Nanobody variants against a bacterial ATP-grasp domain-containing protein

Target, an ATP-grasp domain-containing protein: MNIIYPSDYFDSSKVDEIFEAEYHSAKERGLPCLLLSTQHVSTGKYKFSKDLEPNSPVIWRGWMLKSDEYKRLSDAVTRNGGNMLVSLEDYLSSHHITGWYKSCEKYTPETNFLKESDDFDQITSQLKWPSYFVKDYVKSLTTSRGSIAENAEEIREIIAAIKQFRGDIEGGISLRKVEDIIKTSERRYFSFRNNVYSSDGIVPELVVEIAQHISSPFFSIDMAENAAGELRLIEIGDGQVSDIKEWNVDKFLKMFLNMH

Starting nanobody, numbered sequentially along the chain: EVQLVESGGGVVQPGGSLRLSCAASGFTLGSFISYWYRQAAGIERELIASISVLGRTSYVDSVKGRFTISRDNSENTMYLQMNSLRAEDTGLYYCAANDPKLMDPDPLYWGQGTLVTVSS

Structure prediction before any mutation:
């Protein structure tokens, strides 16, 4: 298993600070680690710190990548003799809500997918939800306005703010029904090569059931409780671009040691 | 309500100094990666300095040795000390902040910008 970490933005000889603990722990455990110097991600000028180990799978552990950026990373891995464990198709099946929602819809808040050109007044009049959680296929808005809208005008405001600060809408627009979720109950699980792992070694049966709907070899599963104490699926994400949150770094890295 | 508000921009002669401030409200700045960007007319916005949660600073080569980023967590404010200013430093200066746990390369919060003009 080769693990690629991003280099520091200003110094390509150093690992990105966010990944320092993970990178150094992986090296101490004998996992092959490389740095990726990405000065121009949009131009595909990717430079690895050393050669990839041939015939070994490769994973990324870094920041979120757009579809074209991930494709360019995957192509660069192939040119350097590696095999990207997570295909572009699998990456998107976890990274974009449209990749997993249909198969998981009974576990997660009701979601409606839209284009920017759709009539939001008509759609909200048909849904009749008290409020709407607005996001693109990956991320919500994070300005002072927030991501919760009560009507079509507020939905348009949130979309405009996403475009203003991020430059684009990734994929399309999703409206999620706001459920009474207990935010402090949220926990992140990981699935790696058909095995589900947790930070404390306890995996609810529901999480294993949900994982069976996702074909990617590496993804995260966010679960939380609602006010009634029911477990709800909050989000599926690509494991390569998911924070380990409160996980012990050593426990997280041990998932990769069982892949042979 | 989350805000970042820049101040301290103005007109200065080449070789002069300015200190920019960025006051944060609605979140704890010390828990975030803090950035300064600049944008000259007709050019894309450029990241020029950063300070990490742990206080580690980094700079683009064109400002290294002349600019100093700092953060005062007790005042929830970050700063950019700009010395030995040049005409090419003219532009709109933005502060920004990002939550490292989101794994998103794009900053989460942005200020409105403060104008710096270095006239020769």
């Amino acid at each position: 298993m080769n693990i690629i970490y991003p280099s520091d933005y200003f110094d390509s000889s150093k690992v990105d600070e966010i990944f320092e603990a993970e990178y150094h722990s992986a090296k101490e455990r004998g996992l092959p680690c490389l740095l990726l110097s990405t000065q121009h991600v949009s131009t595909g000028k990717y430079k690895f710190s050393k050669d990839l180990e041939p015939n070994s799978p490769v994973i990324w552990r870094g920041w979120m990548l757009k579809s074209d950026e991930y494709k360019r990373l995957s192509d660069a891995v192939t040119r350097n003799g590696g095999n990207m464990l997570v295909s572009l198709e699998d990456y998107l099946s976890s990274h974009h809500i449209t990749g997993w929602y249909k198969s998981c819809e009974k576990y997660t808040p009701e979601t409606n997918f839209l284009k920017e050109s759709d009539d939001f007044d008509q759609i909200t009049s048909q849904l009749k939800w008290p409020s709407y959680f607005v996001k693109d296929y990956v991320k919500s808005l994070t300005t002072s306005r927030g991501s919760i809208a009560e009507n079509a005008e507020e939905i348009r405001e949130i979309i405009a703010a996403i475009k203003q600060f991020r430059g684009d809408i990734e994929g399309g627009i999703s409206l999620r029904k706001v459920e009474d979720i207990i935010k402090t109950s949220e926990r992140r699980y990981f699935s790696f090569r058909n095995n589900v792992y947790s930070s404390d070694g306890i995996v609810p049966e529901l999480v294993v059931e949900i994982a069976q709907h996702i074909s990617s070899p590496f993804f995260s599963i966010d679960m939380a409780e609602n006010a009634a104490g029911e477990l709800r699926l909050i989000e599926i994400g690509d494991g390569q671009v998911s924070d380990i949150k409160e996980w012990n770094v050593d426990k997280f890295l041990k998932m990769f040691l069982n892949m042979h | 309500e989350v805000q970042l508000v820049e101040s301290g921009g103005g007109v200065v002669q080449p070789g002069g100094s300015l200190r920019l401030s960025c006051a944060a409200s609605g979140f704890t700045l010390g828990s975030f990666i803090s950035y300064w960007y600049r944008q000259a007319a007709g050019i894309e916005r450029e990241l020029i300095a950063s300070i990490s949660v742990l206080g580690r600073t980094s700079y683009v080569d064109s400002v290294k040795g002349r600019f100093t980023i700092s953060r005062d967590n007790s005042e929830n404010t970050m700063y950019l000390q700009m010395n030995s200013l040049r005409a090419e430093d003219t532009g709109l200066y933005y502060c920004a902040a990002n939550d490292p746990k989101l794994m998103d390369p794009d900053p989460l919060y942005w200020g409105q910008g403060t104008l710096v003009t270095v006239s020769s």

All structures and binding changes described here are computational predictions, not measurements.

Mutant 1. The D104Y variant is predicted to bind about as well as the starting design. In CDR3, D104 lies against target M64 and forms a salt bridge with target K139. Tyrosine only grazes the target, and binder D106 also loses its bridge to K139. New contacts from binder V60 and Y109 to target F10 and T143, respectively, may compensate. The start remains the running best.

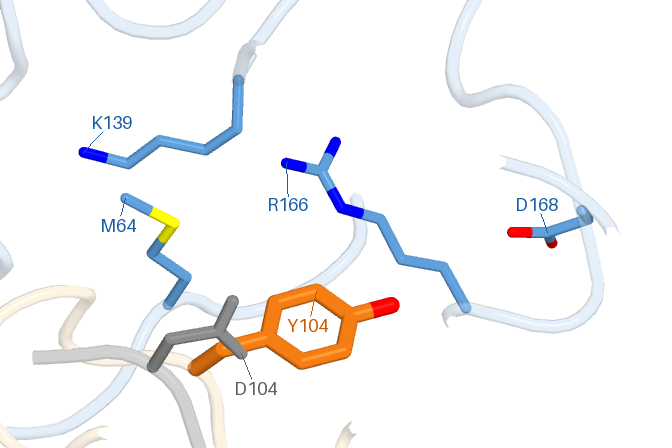
D104Y, with the old side chain in gray, the new one in orange, and target M64, K139, R166 and D168 in blue. These views use one predicted model apiece and draw its polar contacts as dashes; the discussion ignores those that don't recur across predictions.

Mutant 2. For S58D/P105I, predicted binding is essentially unchanged. In CDR2, aspartate 58 keeps the serine's contact with target F10 but brings a negative charge near target D8. In CDR3, isoleucine rests on target W63 as proline does. The two effects may be small or may cancel, and neither mutation is kept.

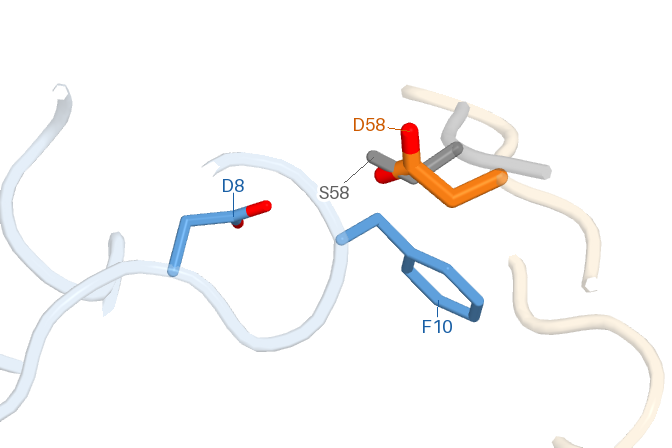
S58D beside target D8 and F10.

Mutant 3. When S58G is modeled, the complex is stabilized. Serine sits against target F10, whereas glycine hardly reaches it, so the contacts do not explain the gain. Removing the side chain may relieve crowding by the aromatic ring or let the CDR2 backbone settle more comfortably. This mutant becomes the running best.

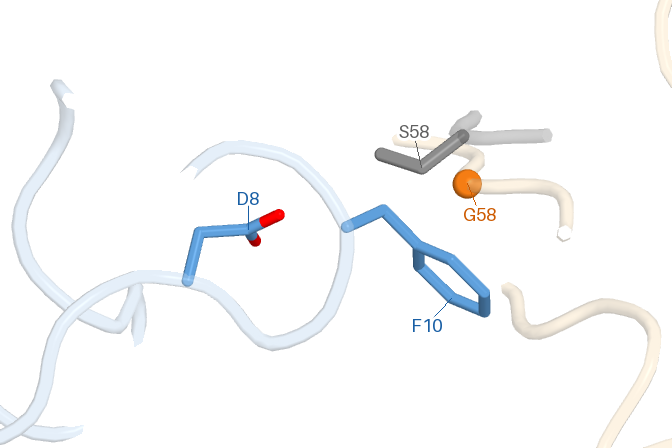
S58G with target D8 and F10.

Mutant 4. The M103R variant is expected to bind much like the running best. The CDR3 methionine nestles among target F19, G62, V241, S242 and D243. Arginine preserves the backbone hydrogen bond to target M64 and adds a salt bridge to D243, but gives up some packing and approaches the positive target R61. These gains and costs appear to balance, and methionine stays.

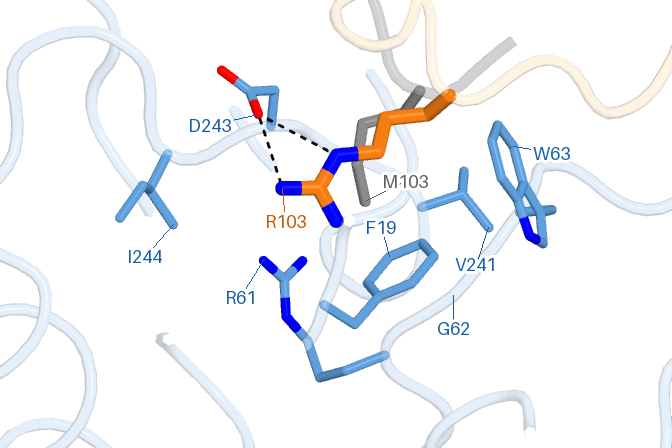
M103R among target F19, R61, G62, W63, V241 and D243.

Mutant 5. With R56Y/D104T, predicted binding is impaired. R56 in CDR2 pairs with target E17 and E20, while tyrosine finds no lasting contact. Binder D104, which in the running best bridges target K139 and R166, gives way to a threonine that merely brushes the surface. Binder D106 also loses its bridge to K139, and framework W110 leaves target F165. Lost charge pairing is a plausible cause, though the mutations are not tested separately. Both are dropped.

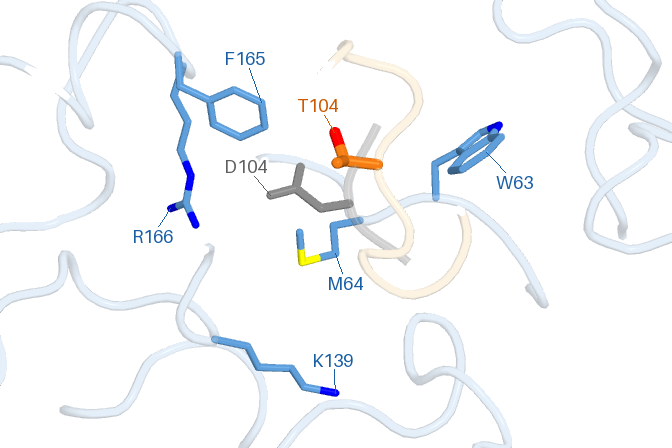
D104T near target W63, M64, K139, F165 and R166.

Mutant 6. Modeling K101S/P105R gives a more stable complex. Serine 101 largely relinquishes the lysine's contact with target D243. Further along CDR3, proline 105 touches target W63 and M64, whereas arginine keeps W63 and reaches target E69 to form a salt bridge. That ion pair may contribute, but the gain belongs to the two mutations together, and both enter the running best.

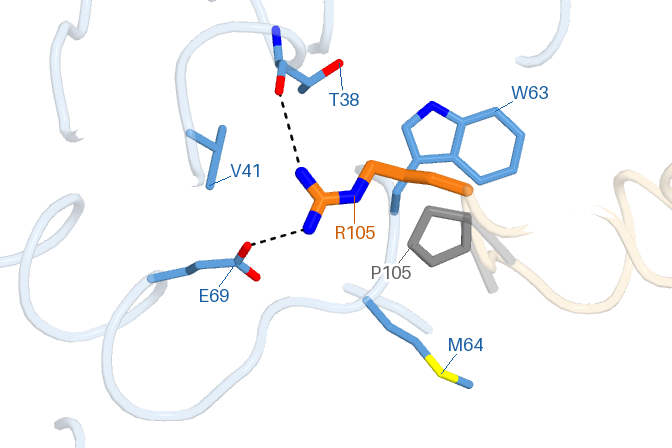
P105R with target T38, V41, W63, M64 and E69.

Mutant 7. The R105T variant is predicted to bind far worse than the running best. Threonine still meets target W63 but, being short and neutral, cannot replace the salt bridge to target E69. Neighboring binder D104 also loses its bridge to target R166. The drop suggests that these ion pairs matter in this background, and arginine is retained.

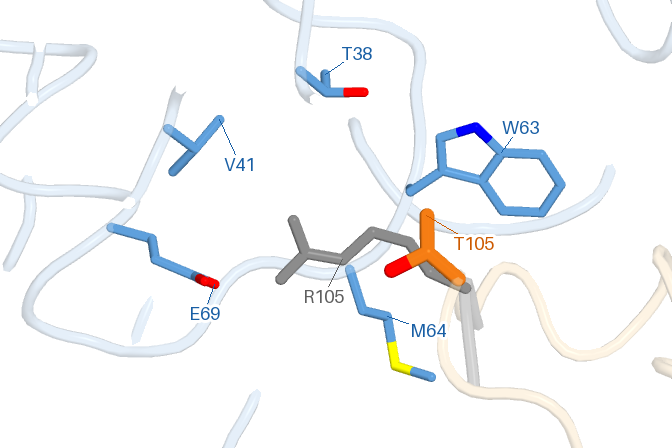
R105T with target T38, V41, W63, M64 and E69.

Mutant 8. For S52G/L54S/R105P, computed binding is improved. Glycine 52 surrenders the serine's hydrogen bond to target E17. In exchange, serine 54 bonds to E17 through both side chain and backbone, where leucine only skims it, and the backbone of binder V53 joins in. CDR2 thus seems to close around the carboxylate. Binder R56 gains a salt bridge to target D8, and I33 in CDR1 reaches target W63. Proline 105 lies against target W63 and M64, while the bridges from CDR3 to target E69 and R166 disappear. The CDR2 network may outweigh those losses, and all three mutations pass into the running best.

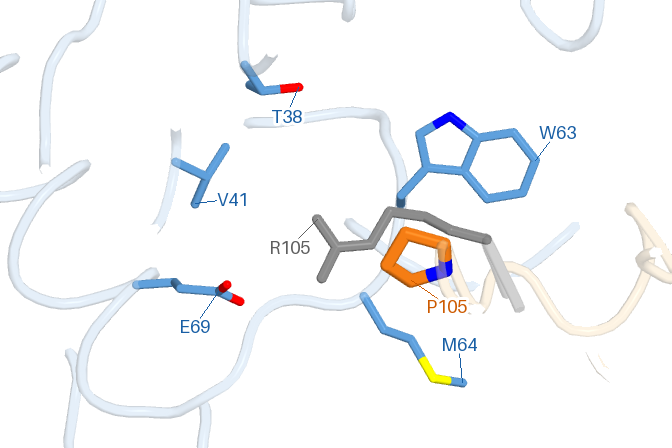
R105P with target T38, V41, W63, M64 and E69.

Mutant 9. When S101H/D104S is modeled, the stability of the complex is little affected. Histidine 101 contacts and hydrogen-bonds to target D243, which serine scarcely reaches. At binder position 104, a hydrogen bond replaces the salt bridge to target K139, and binder P105 slips away from target M64. The exchange brings no evident advantage and is not carried forward.

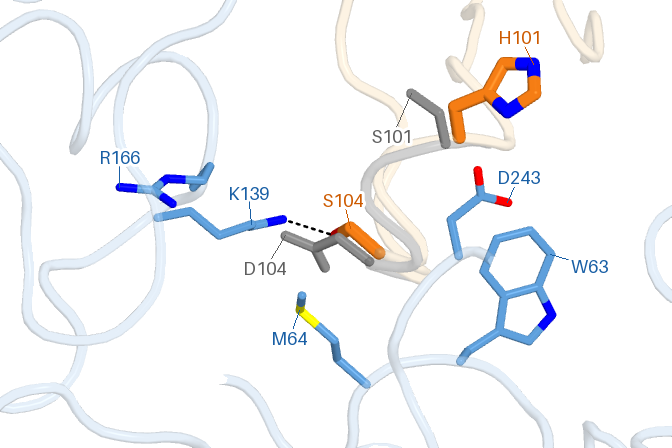
S101H and D104S with target W63, M64, K139, R166 and D243.

Mutant 10. The Y59V/M103I/D106Y variant is expected to bind less well. Position 59 in CDR2 remains marginal to target F10. Isoleucine 103 keeps the backbone bond to target M64 but trades target S242 for W63. Tyrosine 106 engages target K66 and R166, where aspartate only grazes target K139. Meanwhile, binder V2 and I33 lose their packing against target S144 and W63, respectively. A reshaped CDR3 may shift the binder's seating, but no single mutation can be blamed, and none is kept.

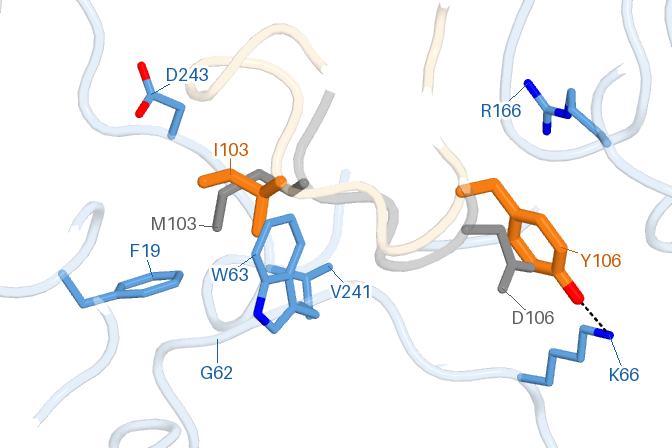
M103I and D106Y with target F19, W63, K66, R166, V241 and D243.

Mutant 11. With G52S/G58S, predicted binding is weakened. The restored serines recover a hydrogen bond to target E17 and contact with target F10. However, the backbones of binder V53 and S54 release E17, and binder I33 leaves target W63. Even small side chains here seem to obstruct the close fit of CDR2, so both glycines stay.

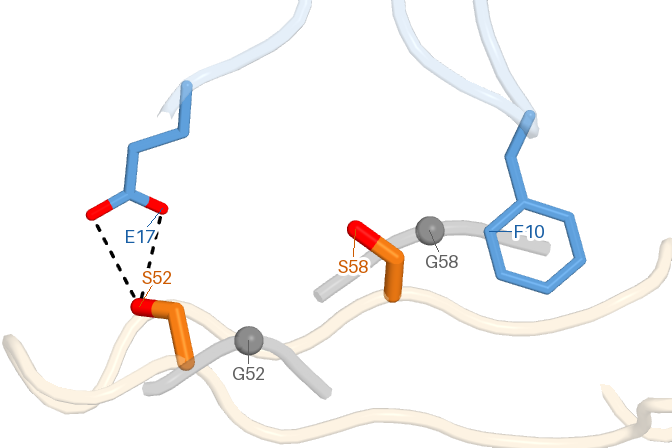
G52S and G58S beside target E17 and F10.

Mutant 12. Modeling D104S alone leaves the complex about as stable as before. Serine stays against target K139 and replaces the salt bridge with a hydrogen bond. Binder M103 gains packing with target M64, while binder V2 loses its packing with target S144. A negative charge at 104 therefore appears dispensable, though the running best keeps aspartate.

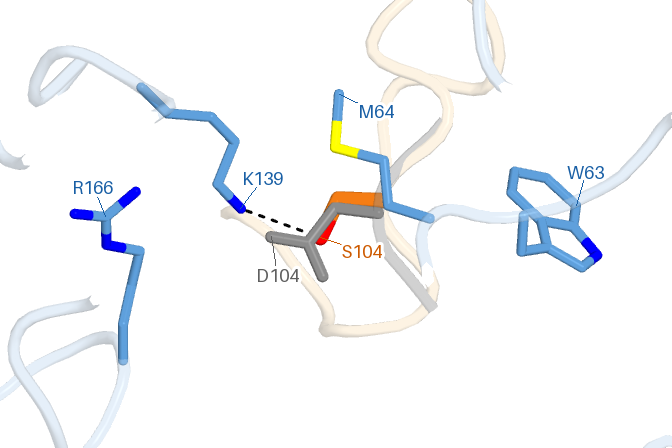
D104S near target W63, M64, K139 and R166.

Mutant 13. The G52P/L108F variant is predicted to bind more weakly. In CDR3, phenylalanine 108 meets target T142 just as leucine does. Proline 52 presses against target E17, which glycine hardly contacts. Binder V53 loses its backbone bond to E17, R56 its bridge to target D8, and I33 its contact with target W63. This pattern suggests that the rigid ring disturbs CDR2, although a cost from L108F cannot be excluded. Neither is adopted.

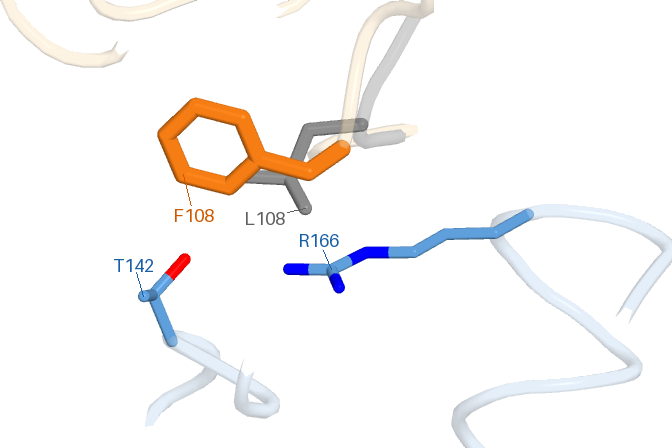
L108F with target T142 and R166.

Mutant 14. For G58R/P100A/Y109F, computed binding is severely impaired. Unlike glycine, arginine 58 lies against target F10 and pairs with target D8, yet the CDR2 backbone bonds to target E17 vanish, as does the contact of binder I33 with target W63. In CDR3, alanine 100 preserves the proline's contact with target I18. Phenylalanine 109 keeps target T143 but loses the tyrosine's packing and hydrogen bond with target T142. Damage in both loops probably adds up, and the running best stands.

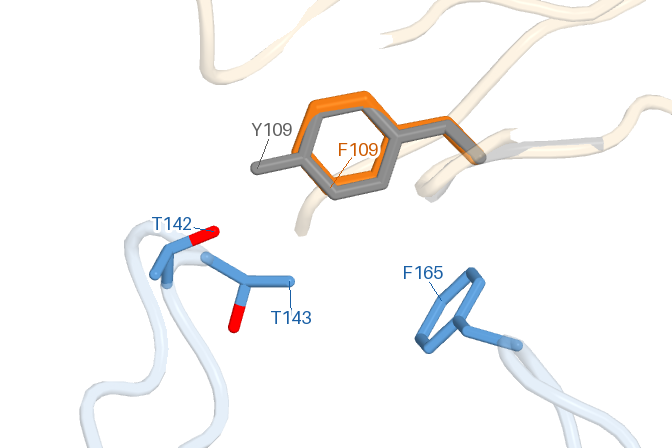
Y109F with target T142, T143 and F165.

Mutant 15. When S50Q/G58F/Y109F is modeled, the complex is strongly destabilized. Glutamine 50 and phenylalanine 58 in CDR2 both lean on target F10, which their predecessors only brush, and F58 also meets target D8. Again the backbone bonds to target E17, the contact of binder I33 with target W63, and the hold of position 109 on target T142 are lost. This mutant shares Y109F and bulk at 58 with the previous one, so their costs cannot be separated. No mutation is kept.

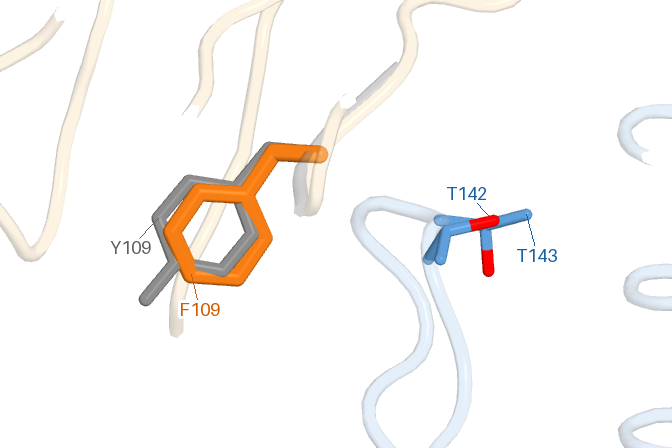
Y109F beside target T142 and T143, with the old binder laid onto the new pose.

The best design overall is mutant 8, which differs from the start by S52G/L54S/S58G/K101S. It is predicted to bind far better than the start, with a confidently modeled interface.

Final nanobody: EVQLVESGGGVVQPGGSLRLSCAASGFTLGSFISYWYRQAAGIERELIASIGVSGRTGYVDSVKGRFTISRDNSENTMYLQMNSLRAEDTGLYYCAANDPSLMDPDPLYWGQGTLVTVSS

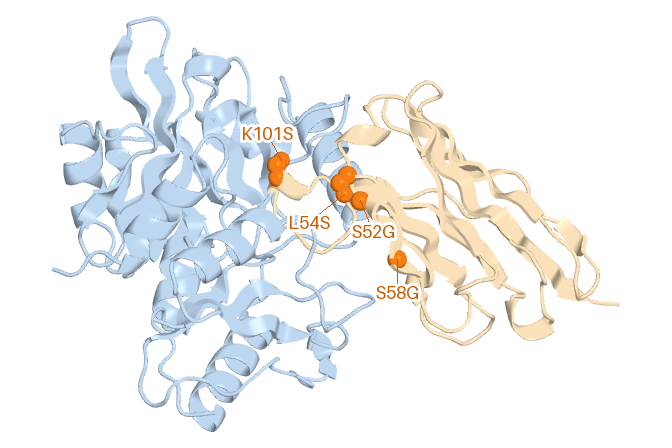
The whole final complex, with the target in pale blue, the binder in pale orange, and side chains that differ from the start as orange spheres.

The predictions favor a binder whose CDR2 fits closely against the target's acidic patch. Glycines at 52 and 58, with serine at 54, accompany a network of hydrogen bonds to target E17, while binder R56 pairs with target D8 and E20. Nearby, binder I33, L47 and P100 supply nonpolar contacts to the surface formed by target Y9, F10, I18 and W63.

In CDR3, the favored design places methionine 103 against target F19 and V241, with its backbone bonded to target M64, and tyrosine 109 against target T142 and T143. Binder position 105 is served by proline against target W63 or by arginine reaching target E69, and threonine fares far worse than arginine. Position 104 is more permissive, accepting serine or tyrosine with little predicted change.

The models disfavor combinations that put side chains back at 52 or 58, replace R56, or remove the hydroxyl of Y109. Added side-chain contacts do not rescue predicted binding in any mutant that gives up backbone hydrogen bonding to target E17.